# Fitting a nanobody to the strands of holo-[acyl-carrier-protein] synthase

How does a binder grip a stretch of β-strands where greasy side chains lie among hydroxyl groups and charges? Covering nonpolar atoms is generally rewarding, while taking water away from polar ones has a cost unless they find new partners. This site on holo-[acyl-carrier-protein] synthase, from unclassified Gammaproteobacteria, poses that problem for a nanobody. All structures and outcomes here are computed predictions, and real binding may differ.

Target sequence: MIYGVGTDICKLSRIESMKSLDAFAEKILSDNEKKIFSSKDETQKIKFLGLQFAAKEAFVKALGTGFKKPMMPNQISVLRNDEGKPIIEFDESIKSFINDLGIKSSHVSLSDDGGYAVAFVILEA

Starting nanobody: QVQLQESGGGLVQPGGSLRLSCAASGRIPGKVASSWFRQAPGKEREFVAVALTEVDIAFYADSVQGRFTVSRDDAKNTVYLQMNSLKPEDTAVYYCAILVEVRNGVRIGYWGQGTQVTVSS

Co-folded model of the target and the binder:
Amino acid sequence: MIYGVGTDICKLSRIESMKSLDAFAEKILSDNEKKIFSSKDETQKIKFLGLQFAAKEAFVKALGTGFKKPMMPNQISVLRNDEGKPIIEFDESIKSFINDLGIKSSHVSLSDDGGYAVAFVILEA
Amino acid sequence: QVQLQESGGGLVQPGGSLRLSCAASGRIPGKVASSWFRQAPGKEREFVAVALTEVDIAFYADSVQGRFTVSRDDAKNTVYLQMNSLKPEDTAVYYCAILVEVRNGVRIGYWGQGTQVTVSS
């Protein structure tokens, strides 16, 4: 059963114009994502941040709650599996919150093209 | 109230093609995407494809990637689903759905009535 759907579009020039990419990364990335971020050059960092931000915005739009306690952006990880497919993982601190909503699975699609990072999320119960 | 009218369903042999259309009766405030879902007998409704309104980007379910193409004609308030290389597993009622922005999220604001696609030899 479809619990919710969400989409978000992030203009990469907005990320590029930020005073500190590291400060933004600290605010929105999980520890596992920060490891990936730190290994990237500056152009790759901008694209990575745009994709992760769009994915997390799309996720909470699918959820319908926005980011609020107990859930914050850095408690969600958008990672890639061995085949390069984006997947969503939750910090232990929010797993019961997600389960209590009845969400059994999550799917995320990402694209970066034409100066935009774009995400689409489906939540199933 | 806005209504979605679907067309183009039918009976087709495996390997065949169909093109579905979904026309909206008017403008949809807050529209962020046009999408297709499907429901096979005895199964839950599942995602097929989505076309974003603001950018020319589409996403597809893994099961249809490379075989289906979603497109839109914004002037006609119409979304299309071109289905190629059809398989028996694609047999389902296909629903058009319009995603709308709401206060703290996105939701499916409108559903079509559905059109039957049957892939059978």

Residues are numbered sequentially along each chain, not by an antibody scheme. Each round edits the nanobody, starting from the best design so far, and is judged against that design.

## Round 1

What happens when V55G/N104G removes side chains from two loops? V55, in CDR2, rests against target I9 and Y116, while N104, in CDR3, only grazes target V60, K61 and the G64–G66 loop.

The pair is predicted to diminish binding sharply and is dropped. G55 has no lasting contact, G104 just brushes target K61, and contacts shift elsewhere. Lost packing and floppier loops could both contribute, but the edits cannot be judged separately.

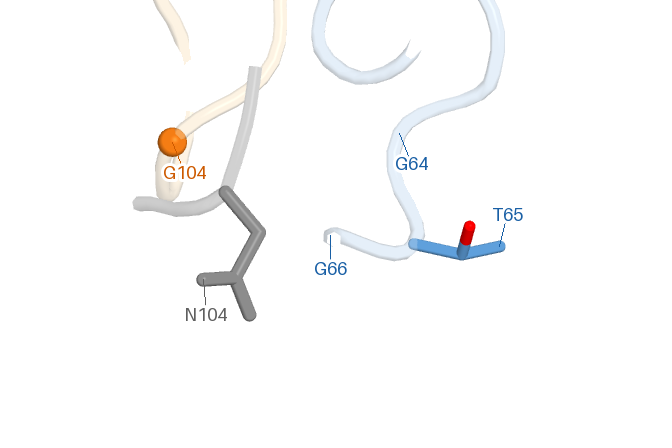
N104G beside target G64, T65 and G66, with the old side chain in gray, the new residue in orange and the target in blue. Dashes in these pictures mark polar contacts in a single prediction; the discussion ignores those that don't recur across predictions.

## Round 2

Does it matter if R103K trades one positive side chain for another? R103 lies in CDR3 and has no persistent contact with the target.

The edit is computed to be favorable and is carried forward. K103 does not settle against the target either, so the contacts leave the gain unexplained.

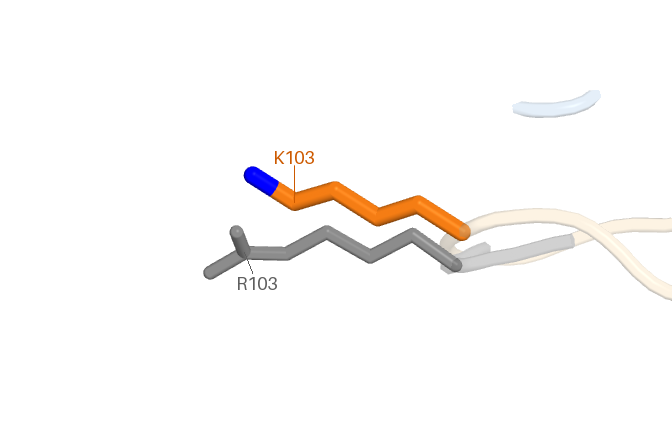
R103K, with no target residue near enough to draw.

## Round 3

How does CDR2 respond to the amide introduced by I57N? I57 lies against target S111 and V118.

This change is predicted to be very damaging, and I57 stays. N57 still meets target V118 but loses S111. Asparagine probably pays to shed water while offering less nonpolar surface in return.

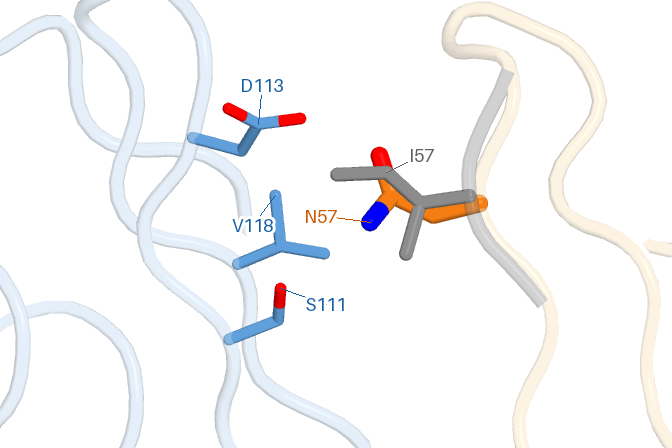
I57N with target S111, D113 and V118.

## Round 4

What does F59D do by replacing a ring with an acid? F59, in CDR2, spreads across target S109, L110, S111, V118 and F120.

The result is computed to be strongly unfavorable, so F59 remains. The variant cannot be placed on the target with confidence. A likely cause is the loss of broad packing, compounded by the cost of burying a charge.

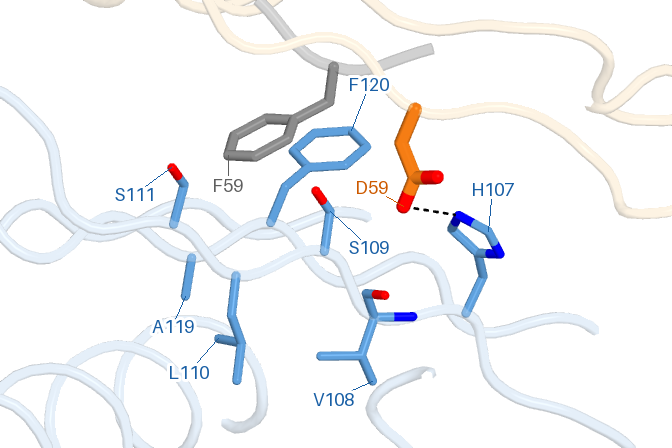
F59D with nearby target residues, including S109, L110, S111 and F120.

## Round 5

What comes of enlarging a CDR3 side chain with L99F? L99 sits against target V5.

The edit is predicted to diminish binding greatly and is discarded. F99 touches both V5 and F120 of the target, so lost contact is not the explanation. The rigid ring may fit awkwardly where leucine sits comfortably.

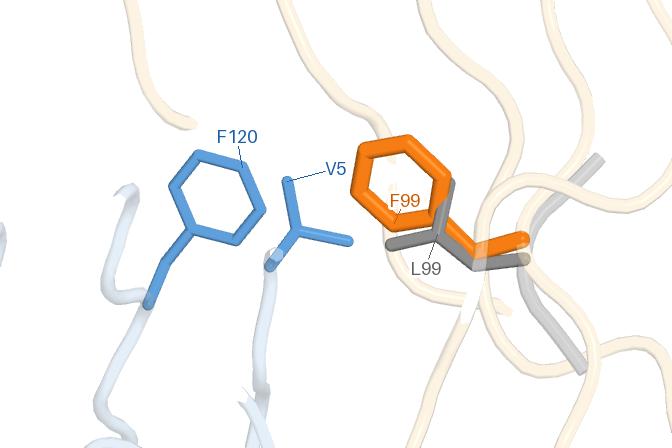
L99F with target V5 and F120.

## Round 6

How does the interface take the positive charge of L52K? L52, in CDR2, covers target T7, I9 and V118.

Lysine is predicted to be tolerated, with no clear gain, and is not adopted. K52 keeps the same partners, and binder I57 now reaches target D113. The hydrocarbon stem of lysine can plausibly stand in for leucine while its charged tip stays in water.

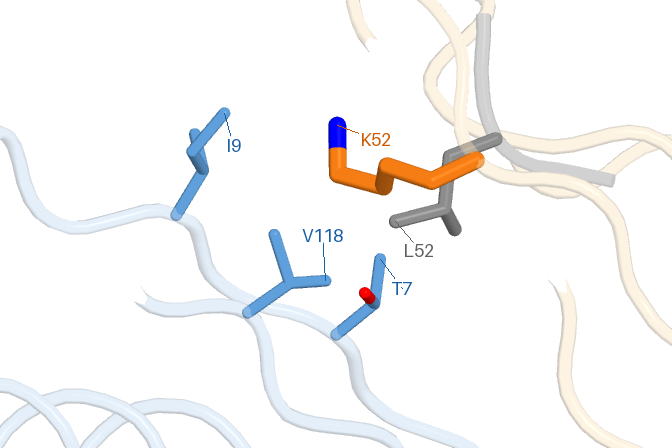
L52K with target T7, I9 and V118.

## Round 7

What about a negative charge next door, through T53E? T53 belongs to CDR2 but has no regular partner on the target.

This edit is predicted to boost binding and joins R103K in the best design so far. E53 also makes no lasting contact. An effect on loop shape or longer-range electrostatics is possible, though the contacts give no answer.

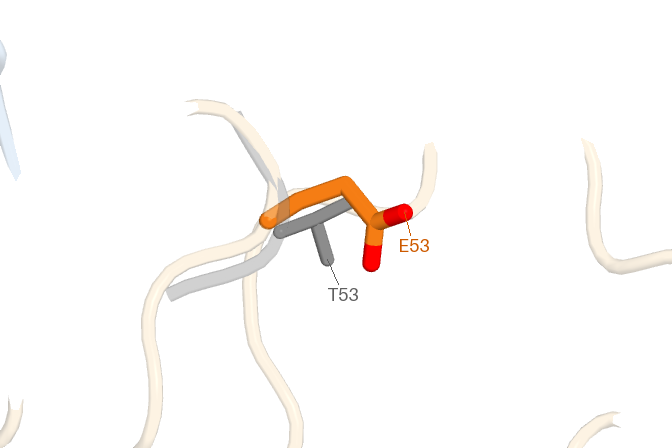
T53E, with no target residue within drawing distance.

## Round 8

Does the position of a branch matter in I108L? I108, in CDR3, leans on target V5.

The swap is computed to be roughly neutral, and I108 is retained. L108 meets target V5 as well, suggesting that either shape supplies enough hydrocarbon here.

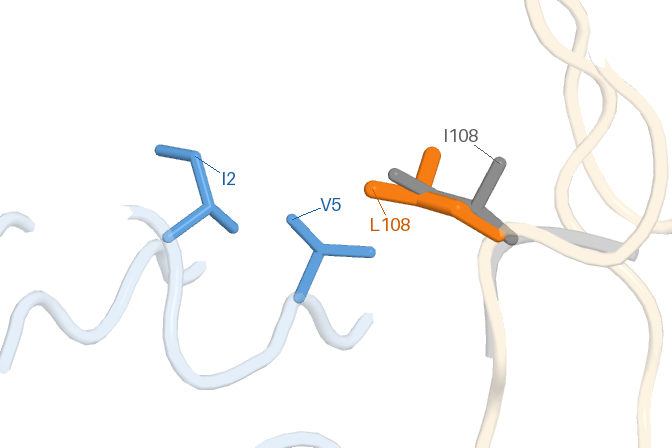
I108L with target I2 and V5.

## Round 9

What follows when L52F/G105S adds bulk to both CDR2 and CDR3? At this stage L52 contacts target T7 and V118, while G105 skims target K61.

Together the edits are predicted to be advantageous, and both are kept. F52 holds the same partners and adds target F120, while S105 lightly touches target K61 and G64. Elsewhere, binder V55 gains target V118, binder L99 gains target F120, and binder E101 gains target K61. The ring may fill out the nonpolar patch and serine may steady CDR3, but neither can be credited alone.

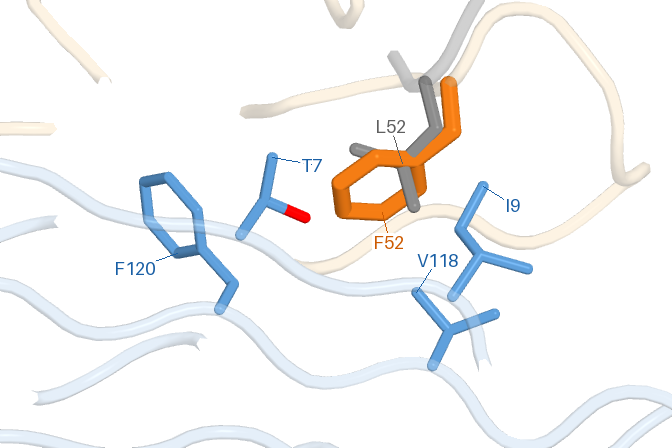
L52F with target T7, I9, V118 and F120.

## Round 10

Can amides take the place of rings in F52Q/F59N? F52 lies over target T7, V118 and F120, and F59 spans target S109–S111, V118 and F120.

The combination is computed to be highly unfavorable, and both rings stay. Q52 hydrogen-bonds to target T7 and touches I9 and V118, while N59 is left with only target S109, to which it hydrogen-bonds. Neither reaches target F120. The new bonds probably just replace bonds to water, which would not repay the lost packing.

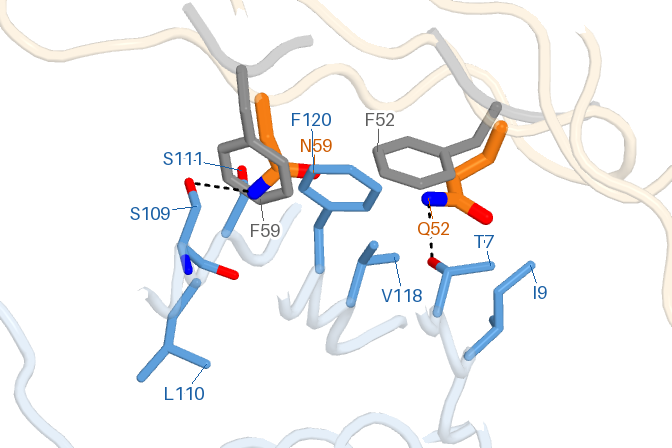
F52Q/F59N with target residues including T7, S109, V118 and F120.

## Round 11

How does a small, branched alcohol fare in F59T? F59 links the target's S109–S111 strand to its V118 and F120.

Threonine is predicted to diminish binding and is set aside. T59 hydrogen-bonds to target S109 and stays along that strand, but gives up V118 and F120. Its remaining packing and lack of charge may explain why the setback is milder than with aspartate.

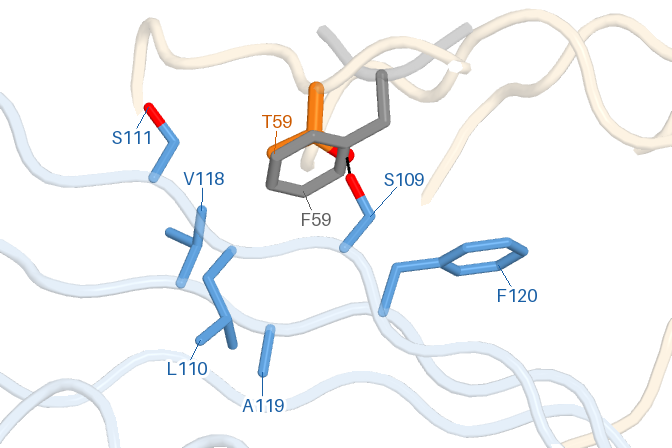
F59T with target S109–S111 and V118–F120.

## Round 12

What is the effect of N104F at the edge of the interface? N104 makes only glancing contact with target V60, K61, G64 and G66.

This edit is computed to be unfavorable, so asparagine remains. F104 brushes the same residues and target T65 without settling on any. The ring probably stays largely exposed, with little nonpolar surface to cover on this glycine-rich target loop.

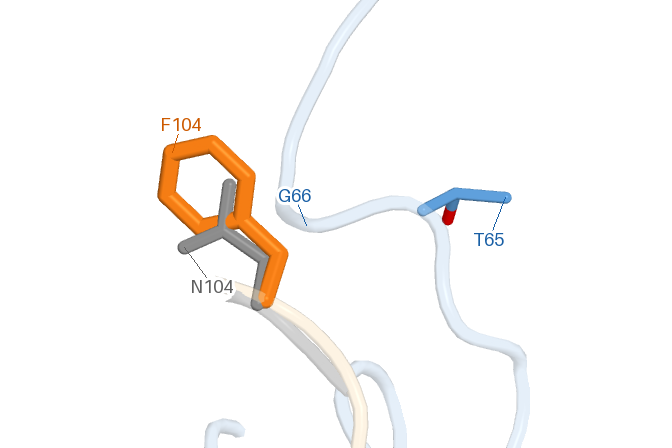
N104F with target T65 and G66.

## Round 13

Where does I57L/L99Y lead, pairing an isomer swap with a phenol ring? I57 now touches target S111, D113 and V118, and L99 contacts target V5 and F120.

The pair is predicted to be severely damaging and goes no further. No reliable bound arrangement emerges. Given the result for L99F, a ring at 99 is a reasonable suspect, although I57L may contribute too.

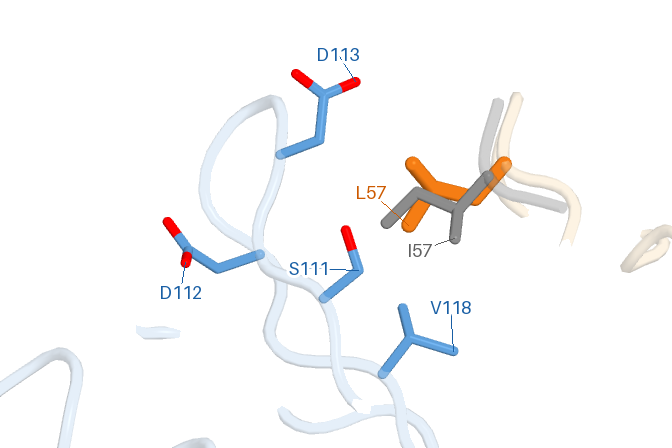
I57L with target S111, D112, D113 and V118.

## Round 14

What changes when I108T keeps the branch point but introduces a hydroxyl? The partner of I108 is still target V5.

The edit is predicted to be damaging, and isoleucine is kept. T108 scarcely reaches target V5. Since leucine is tolerated here, the position seems to depend on nonpolar reach more than on branching.

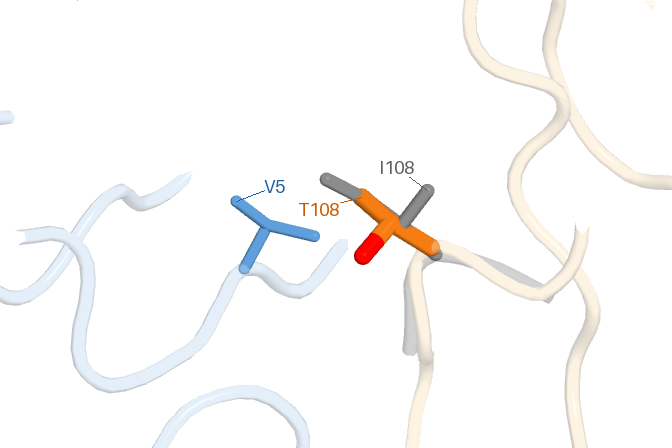
I108T with target V5.

## Round 15

How do a longer aliphatic side chain and a positive charge combine in V50L/L99R? V50, in CDR2, rests on target F120, and L99 lies against target V5 and F120.

These edits are computed to be very unfavorable and are not taken up. The variant's placement is too uncertain to assign contacts. Arginine may force charge and bulk into a nonpolar patch, and L50 may crowd target F120, but their shares are unknown.

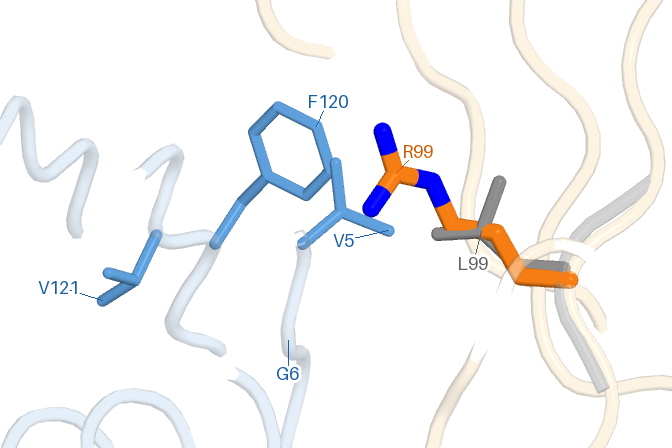
L99R, laid onto the earlier design's pose, with target V5, G6, F120 and V121.

## The resulting design

The best design overall carries L52F/T53E/R103K/G105S. Together these edits are predicted to boost binding greatly over the start, and the interface is modelled with confidence.

Final nanobody: QVQLQESGGGLVQPGGSLRLSCAASGRIPGKVASSWFRQAPGKEREFVAVAFEEVDIAFYADSVQGRFTVSRDDAKNTVYLQMNSLKPEDTAVYYCAILVEVKNSVRIGYWGQGTQVTVSS

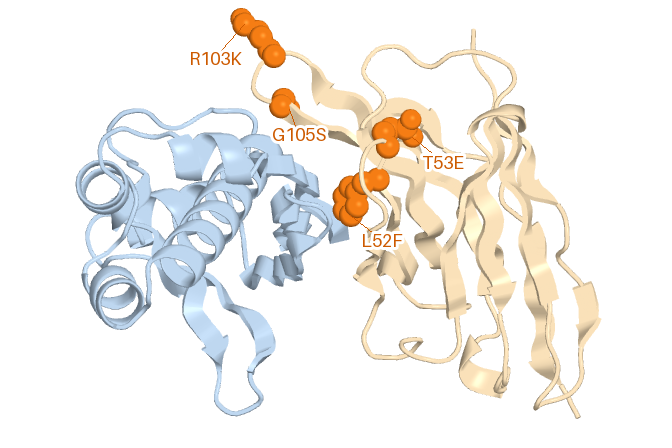
The whole final complex, with the target in pale blue, the binder in pale orange and side chains that differ from the start as orange spheres.

## What does this target want from a binder?

The predictions favor a nonpolar cover over the target's strands, centered on its V118 and F120. In CDR2, that means a broad ring at F59 and an aliphatic side chain at I57, supported by V50 and V55. Binder position 52 accepts leucine or lysine, and does best as phenylalanine in company with S105.

In CDR3, the predictions favor leucine at 99 and isoleucine or leucine at 108, both against target V5. Binder V106 and E101 hold target K61 through a backbone hydrogen bond and a salt bridge, respectively. These two positions are untested, as are the contacts from binder V32 and from framework F37, E44, F47 and D62. Binder E53 and K103 are favored without any lasting contact, so positions outside the contact surface also deserve attention.

The predictions argue against small polar residues at 57, 59 and 108, even when a hydrogen bond forms, and against rings at 99 or 104. Glycines at 55 and 104 and arginine at 99 also look risky, though they appear only in paired edits.